# Shaping a minibinder against a restriction endonuclease S subunit

The surface covered by the binder was a largely helical face of restriction endonuclease subunit S from Gammaproteobacteria, where aromatic and aliphatic side chains lay among polar loops. The target sequence may represent just one domain of that protein.

Target sequence: MSSEWRVTKIEEIAAPFSTALATGPFGSAISSKYFVDSGVPVIRGSNLSADASTRLIDADLVFVSQEKASEFQRSVARRGDLVFTCWGTINQVGLIDGRSKFESYIVSNKQMKLTVDPVKADHRFIYYVFSGPVKQSEILDNGIGSSVPGFNLGQLRQHEVLLPPLEEQKRIADLLEFS

Starting minibinder, 76 residues: MSEELLEAIESLIKFLQMMFGPQGKQFKVVKKNSSPDDLIKALEELLSFMNSKDRFKKYKKIVEKAEEILKEKKKQ

Structure prediction before any mutation:
């Protein structure tokens, strides 16, 4: 049974560029004094849900200028990227997709992003894994059983997922999307 | 109904059984080339488990749709 489903670490399926796994800007680099009426939207904890039926909450968005966002390009997440909360409700996971209001967002200092390598894994399949109860429990347990509170990039890199072949991932994701 | 759709539903069942594994180890393992009847039984087992937990509403809808598809195919 498990011969086609392999234990794989998240760092192994991240896209082959340095910012595929990144946190939001450290400290107060994206604070309320930089918010503007329009520009690059910011994903904060209020824009994510622990409910698998809600990929992104595009409500009550705050924005930073394009110039401010360009200072932190490593923290920009685009359609196809997953977003996780590092602090607070650490079982939140989001997916930016074609239904999202914007093509790109900057993640806050309490969030991190993952760009999946499309030849290694289907980003929708990974979203459903992390929005499911097994992964939710693992993330919550790691927060309690670790000397580092919260859910950080190092923990995300080392998280294991059981992956079928890519085409099977796509078939599963297609069925989950269909409903 | 194509064999591709049956294989996709089979894969979905395996995924859901593993996703809920720590919380419901009593699931019968779905084998390759299971009959539509065996797949329906596995979906009903998942649905029964999910009905006891409110937080699985999205997965419940997915399982119900897969079961509906298989039952329609069985009539043919």
């Amino acid at each position: 049974m498990s011969s086609e489903w392999r234990v794989t670490k998240i760092e192994e399926i991240a896209a082959p560029f340095s910012t595929a796994l990144a946190t939001g800007p450290f400290g107060s680099a994206i604070s309320s004094k930089y918010f503007v009426d329009s520009g690059v939207p910011v994903i904060r904890g209020s824009n994510l849900s622990a409910d698998a039926s809600t990929r992104l909450i595009d409500a009550d968005l705050v924005f930073v200028s394009q110039e401010k966002a360009s200072e932190f390009q490593r923290s920009v997440a685009r359609r196809g990227d997953l977003v996780f909360t590092c602090w607070g409700t650490i079982n939140q996971v989001g997916l930016i997709d074609g239904r999202s209001k914007f093509e790109s967002y900057i993640v806050s200092n309490k969030q991190m992003k993952l760009t999946v390598d499309p030849v290694k894994a289907d980003h929708r399949f990974i979203y459903y894994v992390f929005s499911g109860p097994v992964k939710q429990s693992e993330i919550l347990d790691n927060g309690i059983g670790s000397s580092v509170p919260g859910f950080n990039l190092g923990q995300l890199r080392q998280h294991e997922v059981l992956l079928p072949p890519l085409e099977e991932q796509k078939r599963i994701a297609d069925l989950l999307e269909f409903s | 109904m194509s064999e591709e759709l049956l294989e996709a539903i089979e894969s979905l069942i395996k995924f859901l059984q593993m996703m809920f594994g720590p919380q419901g180890k009593q699931f019968k393992v779905v084998k390759k080339n299971s009959s539509p009847d065996d797949l329906i039984k596995a979906l009903e087992e998942l649905l029964s488990f999910m009905n006891s937990k409110d937080r699985f509403k999205k997965y419940k809808k997915i399982v119900e749709k897969a079961e509906e598809i298989l039952k329609e195919k069985k009539k043919q």

In the starting model, the binder's first helix lay across the target's Trp5, Tyr128, Ile172, Leu175 and Leu176 and reached toward Pro133. Its third helix ran past the target's Ala52, Ser53 and Ser179.

All structures here were computed, as was every verdict on whether a change helped binding, hurt it or left it alone; nothing was measured. Each variant was built on the baseline, the best design up to that point, and compared with it. All changes were to the binder.

## 1. K58R and I62T

In the binder's third helix, Lys58 lay against the target's Ala52, Ser53 and Tyr128, and Ile62 against Leu176 and Ser179. With both replaced, the prediction came out level, and the baseline stayed. Arg58 traded the old contacts for a hydrogen bond to the backbone of the target's Ala50, while Thr62 only grazed Leu176. The new polar contact may have offset the lost packing.

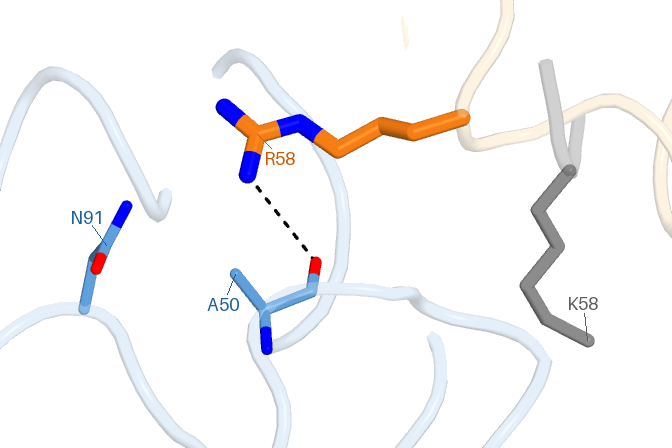
K58R near the target's Ala50 and Asn91, with the old binder overlaid on the new pose, the old side chain gray, the new one orange and target residues blue. In every panel, a dashed line is a polar contact in that particular model; the description keeps to bonds found in a majority of the models.

## 2. A8S and K14F

These changes fell in the first helix, where Ala8 touched the target's Arg171 and Leu175, and Lys14 touched Met1 and Trp5. The variant came out neither ahead nor behind in the prediction and was set aside. Ser8 kept only Leu175, and Phe14 found no lasting partner, so the added ring apparently bought no burial.

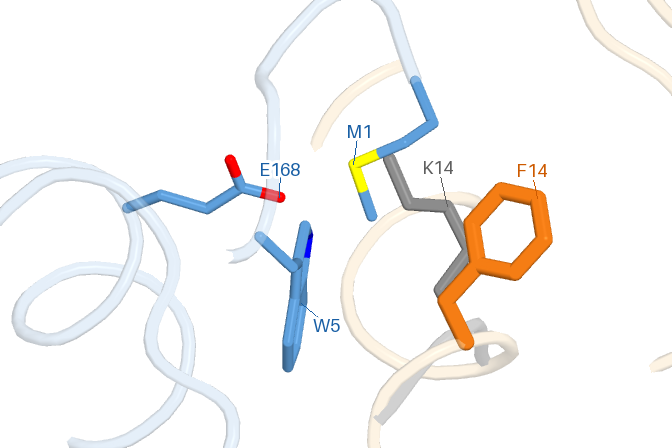
K14F with the target's Met1, Trp5 and Glu168.

## 3. Y59N and I62F

Binder Tyr59 rested on the target's Ala52, one helical turn from Ile62 and its contacts with Leu176 and Ser179. Predicted binding was about the same, leaving the baseline in place. Asn59 met the target's Pro133, and Phe62 lay against Tyr128 and Leu176. The ring gained at 62 plausibly compensated for the one removed at 59.

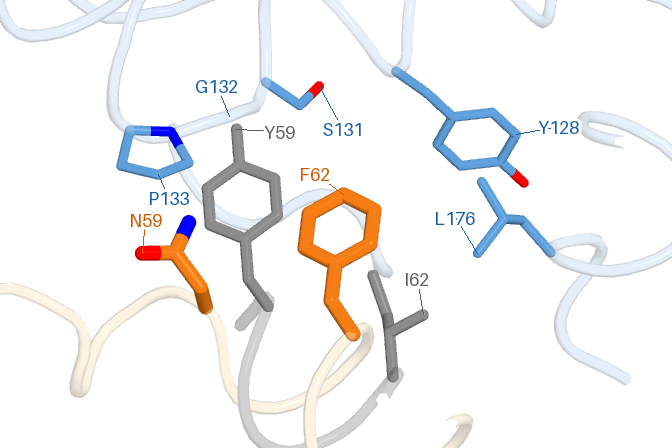
I62F and Y59N among the target's Tyr128, Ser131, Pro133 and Leu176, with the old binder overlaid on the new pose.

## 4. A8E, M19I and F56L

Binder Ala8 sat by the target's Arg171 and Leu175, Met19 covered Gly132 and Pro133, and the loop residue Phe56 also touched Pro133. The prediction again showed a tie, and nothing was kept. Glu8 touched Leu175 but formed no salt bridge with Arg171. Ile19 retained Pro133 and made a backbone-to-backbone hydrogen bond with the target's Val134, while Leu56 lost steady contact. Gains and losses seem to have cancelled.

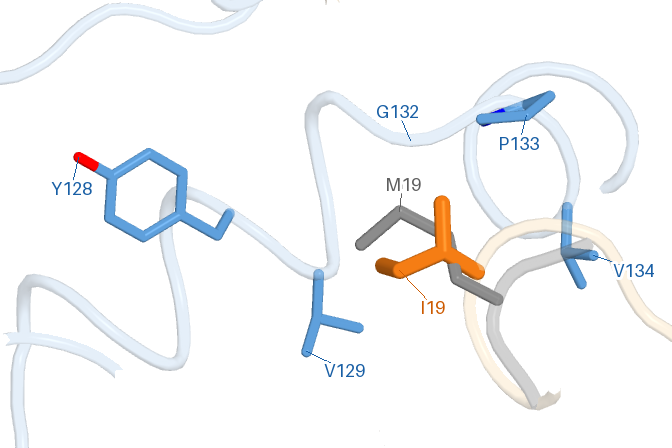
M19I beside the target's Gly132, Pro133 and Val134.

## 5. I9A and Y59L

Ile9, in the binder's first helix, only brushed the target's Leu175, while Tyr59 contacted Ala52. This pair came out behind in the prediction and was dropped. The binder could not be placed reliably, so there were no new contacts to interpret. Losing the ring at 59 may have mattered, as may trimming a residue that could support the binder's own fold.

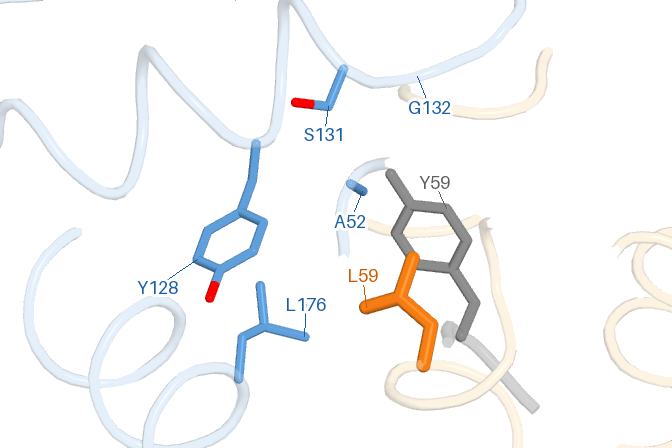
Y59L with the target's Ala52, Tyr128, Ser131 and Leu176.

## 6. F20Y and Q23K

Binder Phe20, at the end of the first helix, leaned on the target's Pro133, and Gln23 in the following loop skimmed Pro133 and Ser137. The variant drew level in the prediction, so the baseline stood. Tyr20 preserved the proline contact, while Lys23 had no stable partner. Aromatic faces sit well against proline, and either ring could presumably serve.

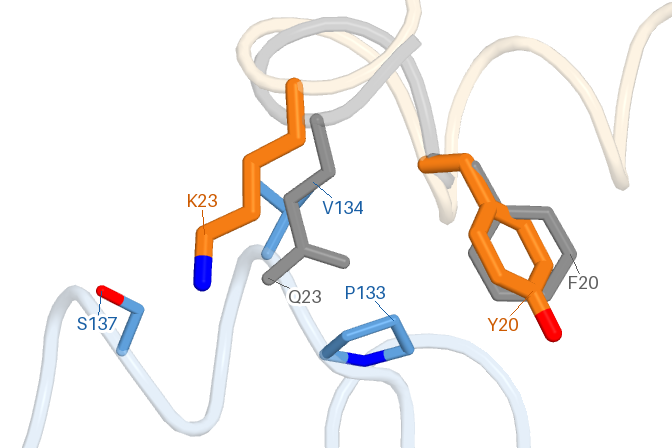
F20Y and Q23K near the target's Pro133, Val134 and Ser137.

## 7. K28H and I62T

Binder Lys28 lay in a loop with no persistent target contact, whereas Ile62 met the target's Leu176 and Ser179. The prediction put this variant ahead, and it became the baseline. His28 also stayed off the target. Thr62 touched Leu175 and Leu176 and hydrogen-bonded to Ser179, and its methyl and hydroxyl groups seem suited to that mixed patch. However, the same change made no such bond in variant 1, so its benefit may depend on context, and His28 could have contributed indirectly.

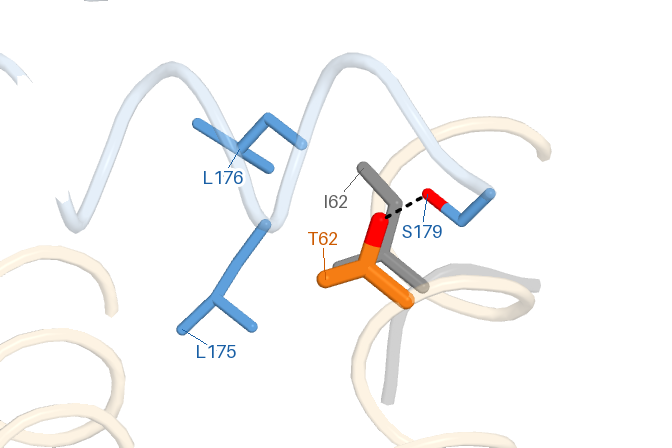
I62T with the target's Leu175, Leu176 and Ser179.

## 8. S11N and T62Y

Binder Ser11 touched the target's Ile172 and hydrogen-bonded to Glu168, while Thr62 bridged the leucine pair and Ser179. Enlarging both left the design behind in the prediction, and neither change was retained. Asn11 kept the Glu168 bond and reached Trp5. Tyr62 bonded to the backbone of Leu176 instead of to Ser179. The binder's Lys58 and Tyr59 lost their own contacts with Leu176, and its Glu7 came near the like-charged Glu168, suggesting that the added bulk had shifted the fit.

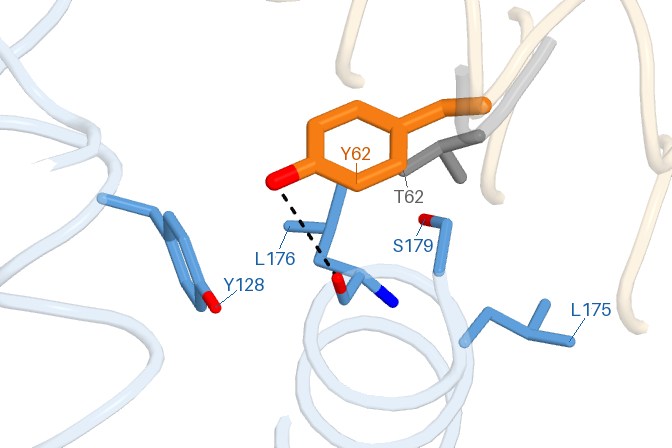
T62Y beside the target's Tyr128, Leu175, Leu176 and Ser179.

## 9. M18Q and Y59H

Binder Met18 lay against the target's Trp5 and Leu162. In this baseline, Tyr59 contacted Ala52 and Leu176 and hydrogen-bonded to Ser131. The variant came out far behind in the prediction and was discarded. Gln18 left Trp5 but stayed on Leu162 and bonded to its backbone. His59 made only glancing contacts with Ala52, Tyr128 and Leu176. The smaller, more polar ring probably filled that site poorly, though Gln18 may share the blame.

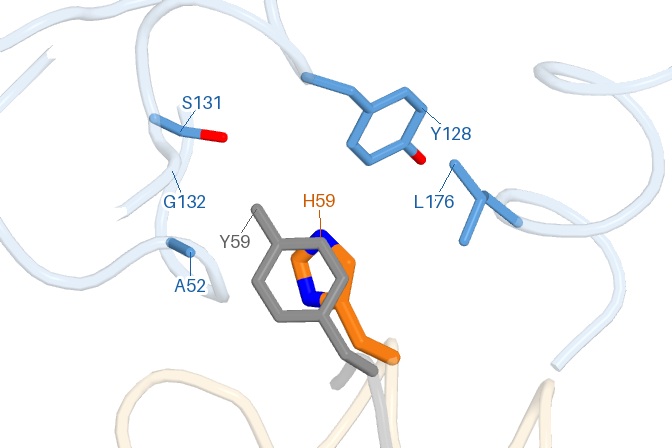
Y59H among the target's Ala52, Tyr128, Ser131 and Leu176.

## 10. S11V, M19S and T62S

Binder Ser11 and Thr62 hydrogen-bonded to the target's Glu168 and Ser179, respectively, while Met19 touched Gly132 and bonded to Val134 through the backbone. In the prediction these changes fell far behind, and the baseline was unchanged. Val11 kept its neighbors but had no hydroxyl for Glu168. Ser19 retained only the backbone bond, and Ser62, lacking threonine's methyl, scarcely reached the target. Binder Phe15 also lost the target's Trp5. Several footholds appear to have loosened together.

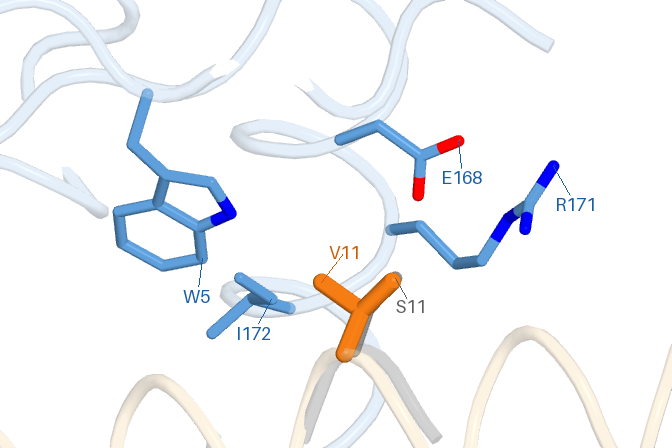
S11V with the target's Trp5, Glu168, Arg171 and Ile172.

## 11. F20H, F56R and Y59T

Binder Phe20 and Phe56 both rested on the target's Pro133, and Tyr59 spanned Ala52, Ser131 and Leu176. Replacing all three put the variant far behind in the prediction, and it was not kept. His20 stayed on the proline, while Arg56 moved to Ala52 and bonded to the Ser131 backbone. Thr59 had no dependable contact. That new bond probably could not repay so much lost hydrophobic surface.

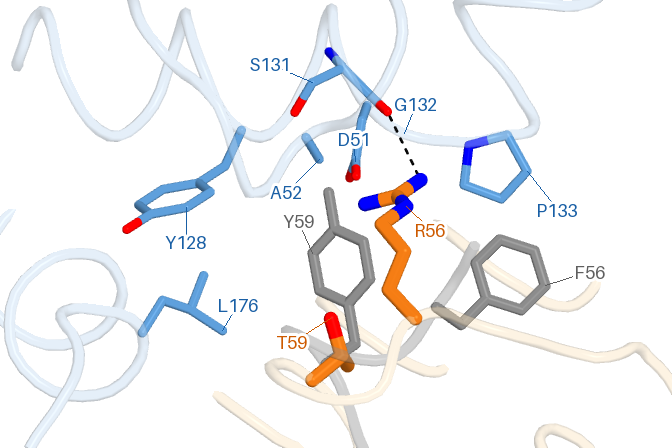
Y59T and F56R with the target's Ala52, Tyr128, Ser131, Pro133 and Leu176.

## 12. F56Y and Y59F

Here a hydroxyl was added to binder Phe56, which touched the target's Pro133, and removed from Tyr59, which touched Ala52 and Leu176 and bonded to Ser131. The exchange came out ahead in the prediction, and both changes entered the baseline. Tyr56 remained on Pro133, while Phe59 nestled among Ala52, Tyr128, Ser131 and Leu176. Close packing at 59 seemed to be worth more than the hydrogen bond, although neither change was tested alone.

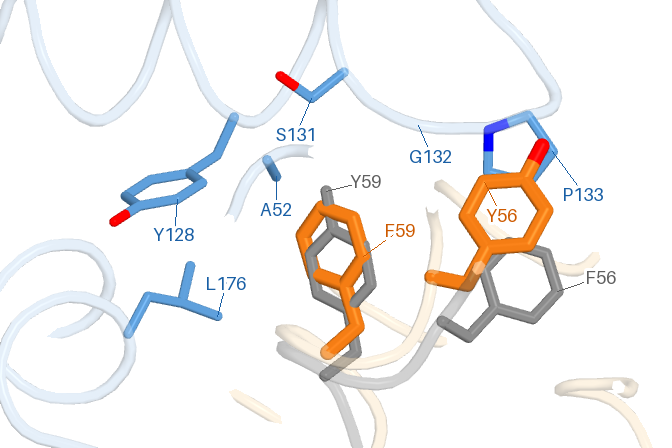
Y59F and F56Y among the target's Ala52, Tyr128, Ser131, Pro133 and Leu176.

## 13. K14R and F59M

Binder Lys14 lay along the target's Trp5, and Phe59 occupied the site between Ala52, Tyr128, Ser131 and Leu176. The prediction placed this variant behind, so the baseline held. Arg14 hardly met Trp5, and Met59 retained only Tyr128. Binder Lys58 also lost its bond to the Leu176 backbone and approached the target's like-charged Arg99. A flexible methionine was probably a poor substitute for a broad, flat ring.

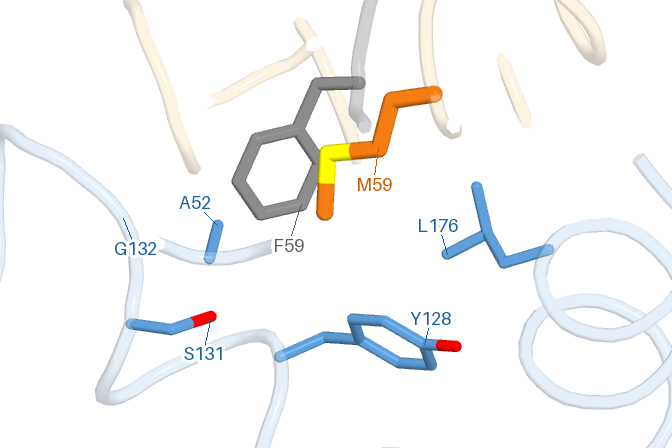
F59M with the target's Ala52, Tyr128, Ser131 and Leu176.

## 14. M18H, M19N and K65M

Binder Met18 contacted the target's Trp5 and Leu162, and Met19 now held only its backbone bond to Val134. In the third helix, Lys65 just reached Ser179. Together the changes came out ahead in the prediction and were carried forward. His18 kept Leu162, and Asn19 preserved the backbone bond, which needs no particular side chain. Met65 settled against the target's Leu175, Phe178 and Ser179. This added hydrophobic contact was the most visible explanation, though the three effects were not separated.

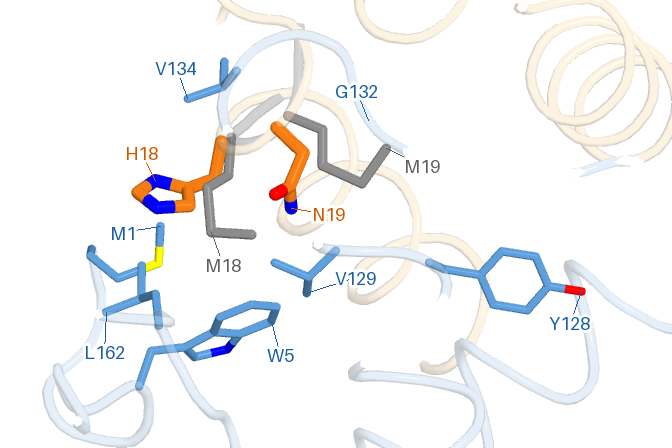
M19N and M18H near the target's Trp5, Gly132, Val134 and Leu162.

## 15. K57A and M65K

Binder Lys57 lightly touched the target's Asp51 and Ser53, while Met65 covered Leu175, Phe178 and Ser179. This variant ended far behind in the prediction and was rejected. Neither Ala57 nor Lys65 held on to the target. Binder Lys58 lost its bond to Leu176, and Phe59 lost Ala52 and Ser131. The result was consistent with methionine securing the third helix, although removing a positive charge near Asp51 may also have hurt.

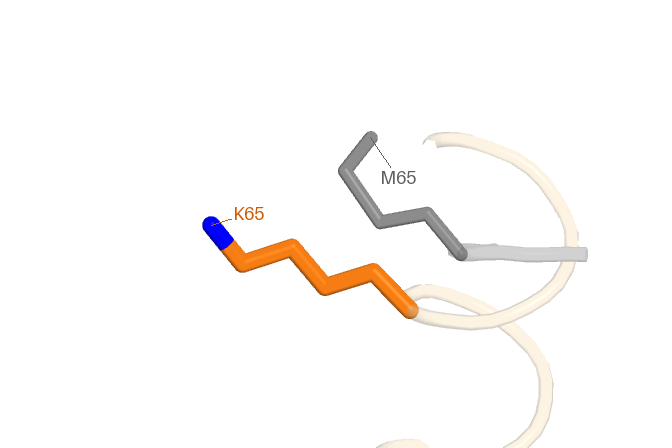
M65K, with the old binder overlaid on the new pose and no target residue near enough to be drawn.

## The final design and what the target favors

The best design overall was variant 14, which carried M18H, M19N, K28H, F56Y, Y59F, I62T and K65M. It came out far ahead of the start in the prediction, with a confidently modelled interface.

Final sequence: MSEELLEAIESLIKFLQHNFGPQGKQFHVVKKNSSPDDLIKALEELLSFMNSKDRYKKFKKTVEMAEEILKEKKKQ

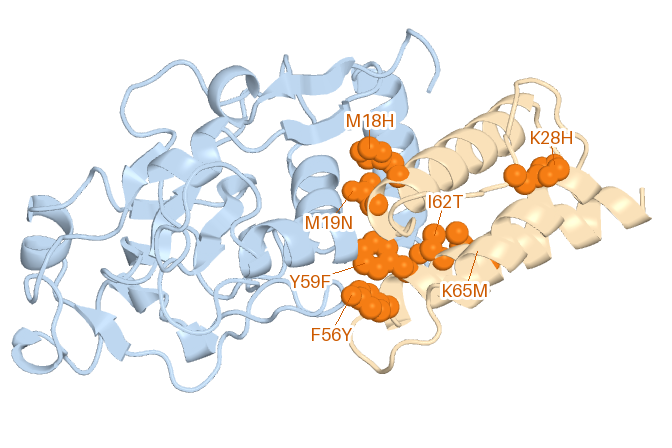
The final complex, with the target pale blue, the binder pale orange and side chains that differ from the start shown as orange spheres.

In the binder's first helix, the models rested on Phe15, surrounded by the target's Trp5, Phe125, Tyr128, Val129, Ile172 and Leu176, and on Leu12 against Leu175 and Leu176. Neither was varied, so their importance was inferred from contacts. The predictions favored a small hydrogen-bond donor at 11, facing the target's Glu168, and were consistent with aromatic rings at 20 and 56 against Pro133. Position 19 bonded to Val134 through its backbone and did not require methionine.

In the third helix, the predictions favored phenylalanine at 59 between the target's Ala52, Tyr128 and Leu176, threonine at 62 where the leucines meet Ser179, and methionine at 65 against Leu175 and Phe178. Lys58 added a bond to the Leu176 backbone.

The predictions argued against giving up the large ring at 59, which was tolerated only when phenylalanine was added at 62. They also disfavored variants that replaced Ser11 or Thr62, or returned a charge to 65. Because every change came with others, these remain inferences about predicted binding.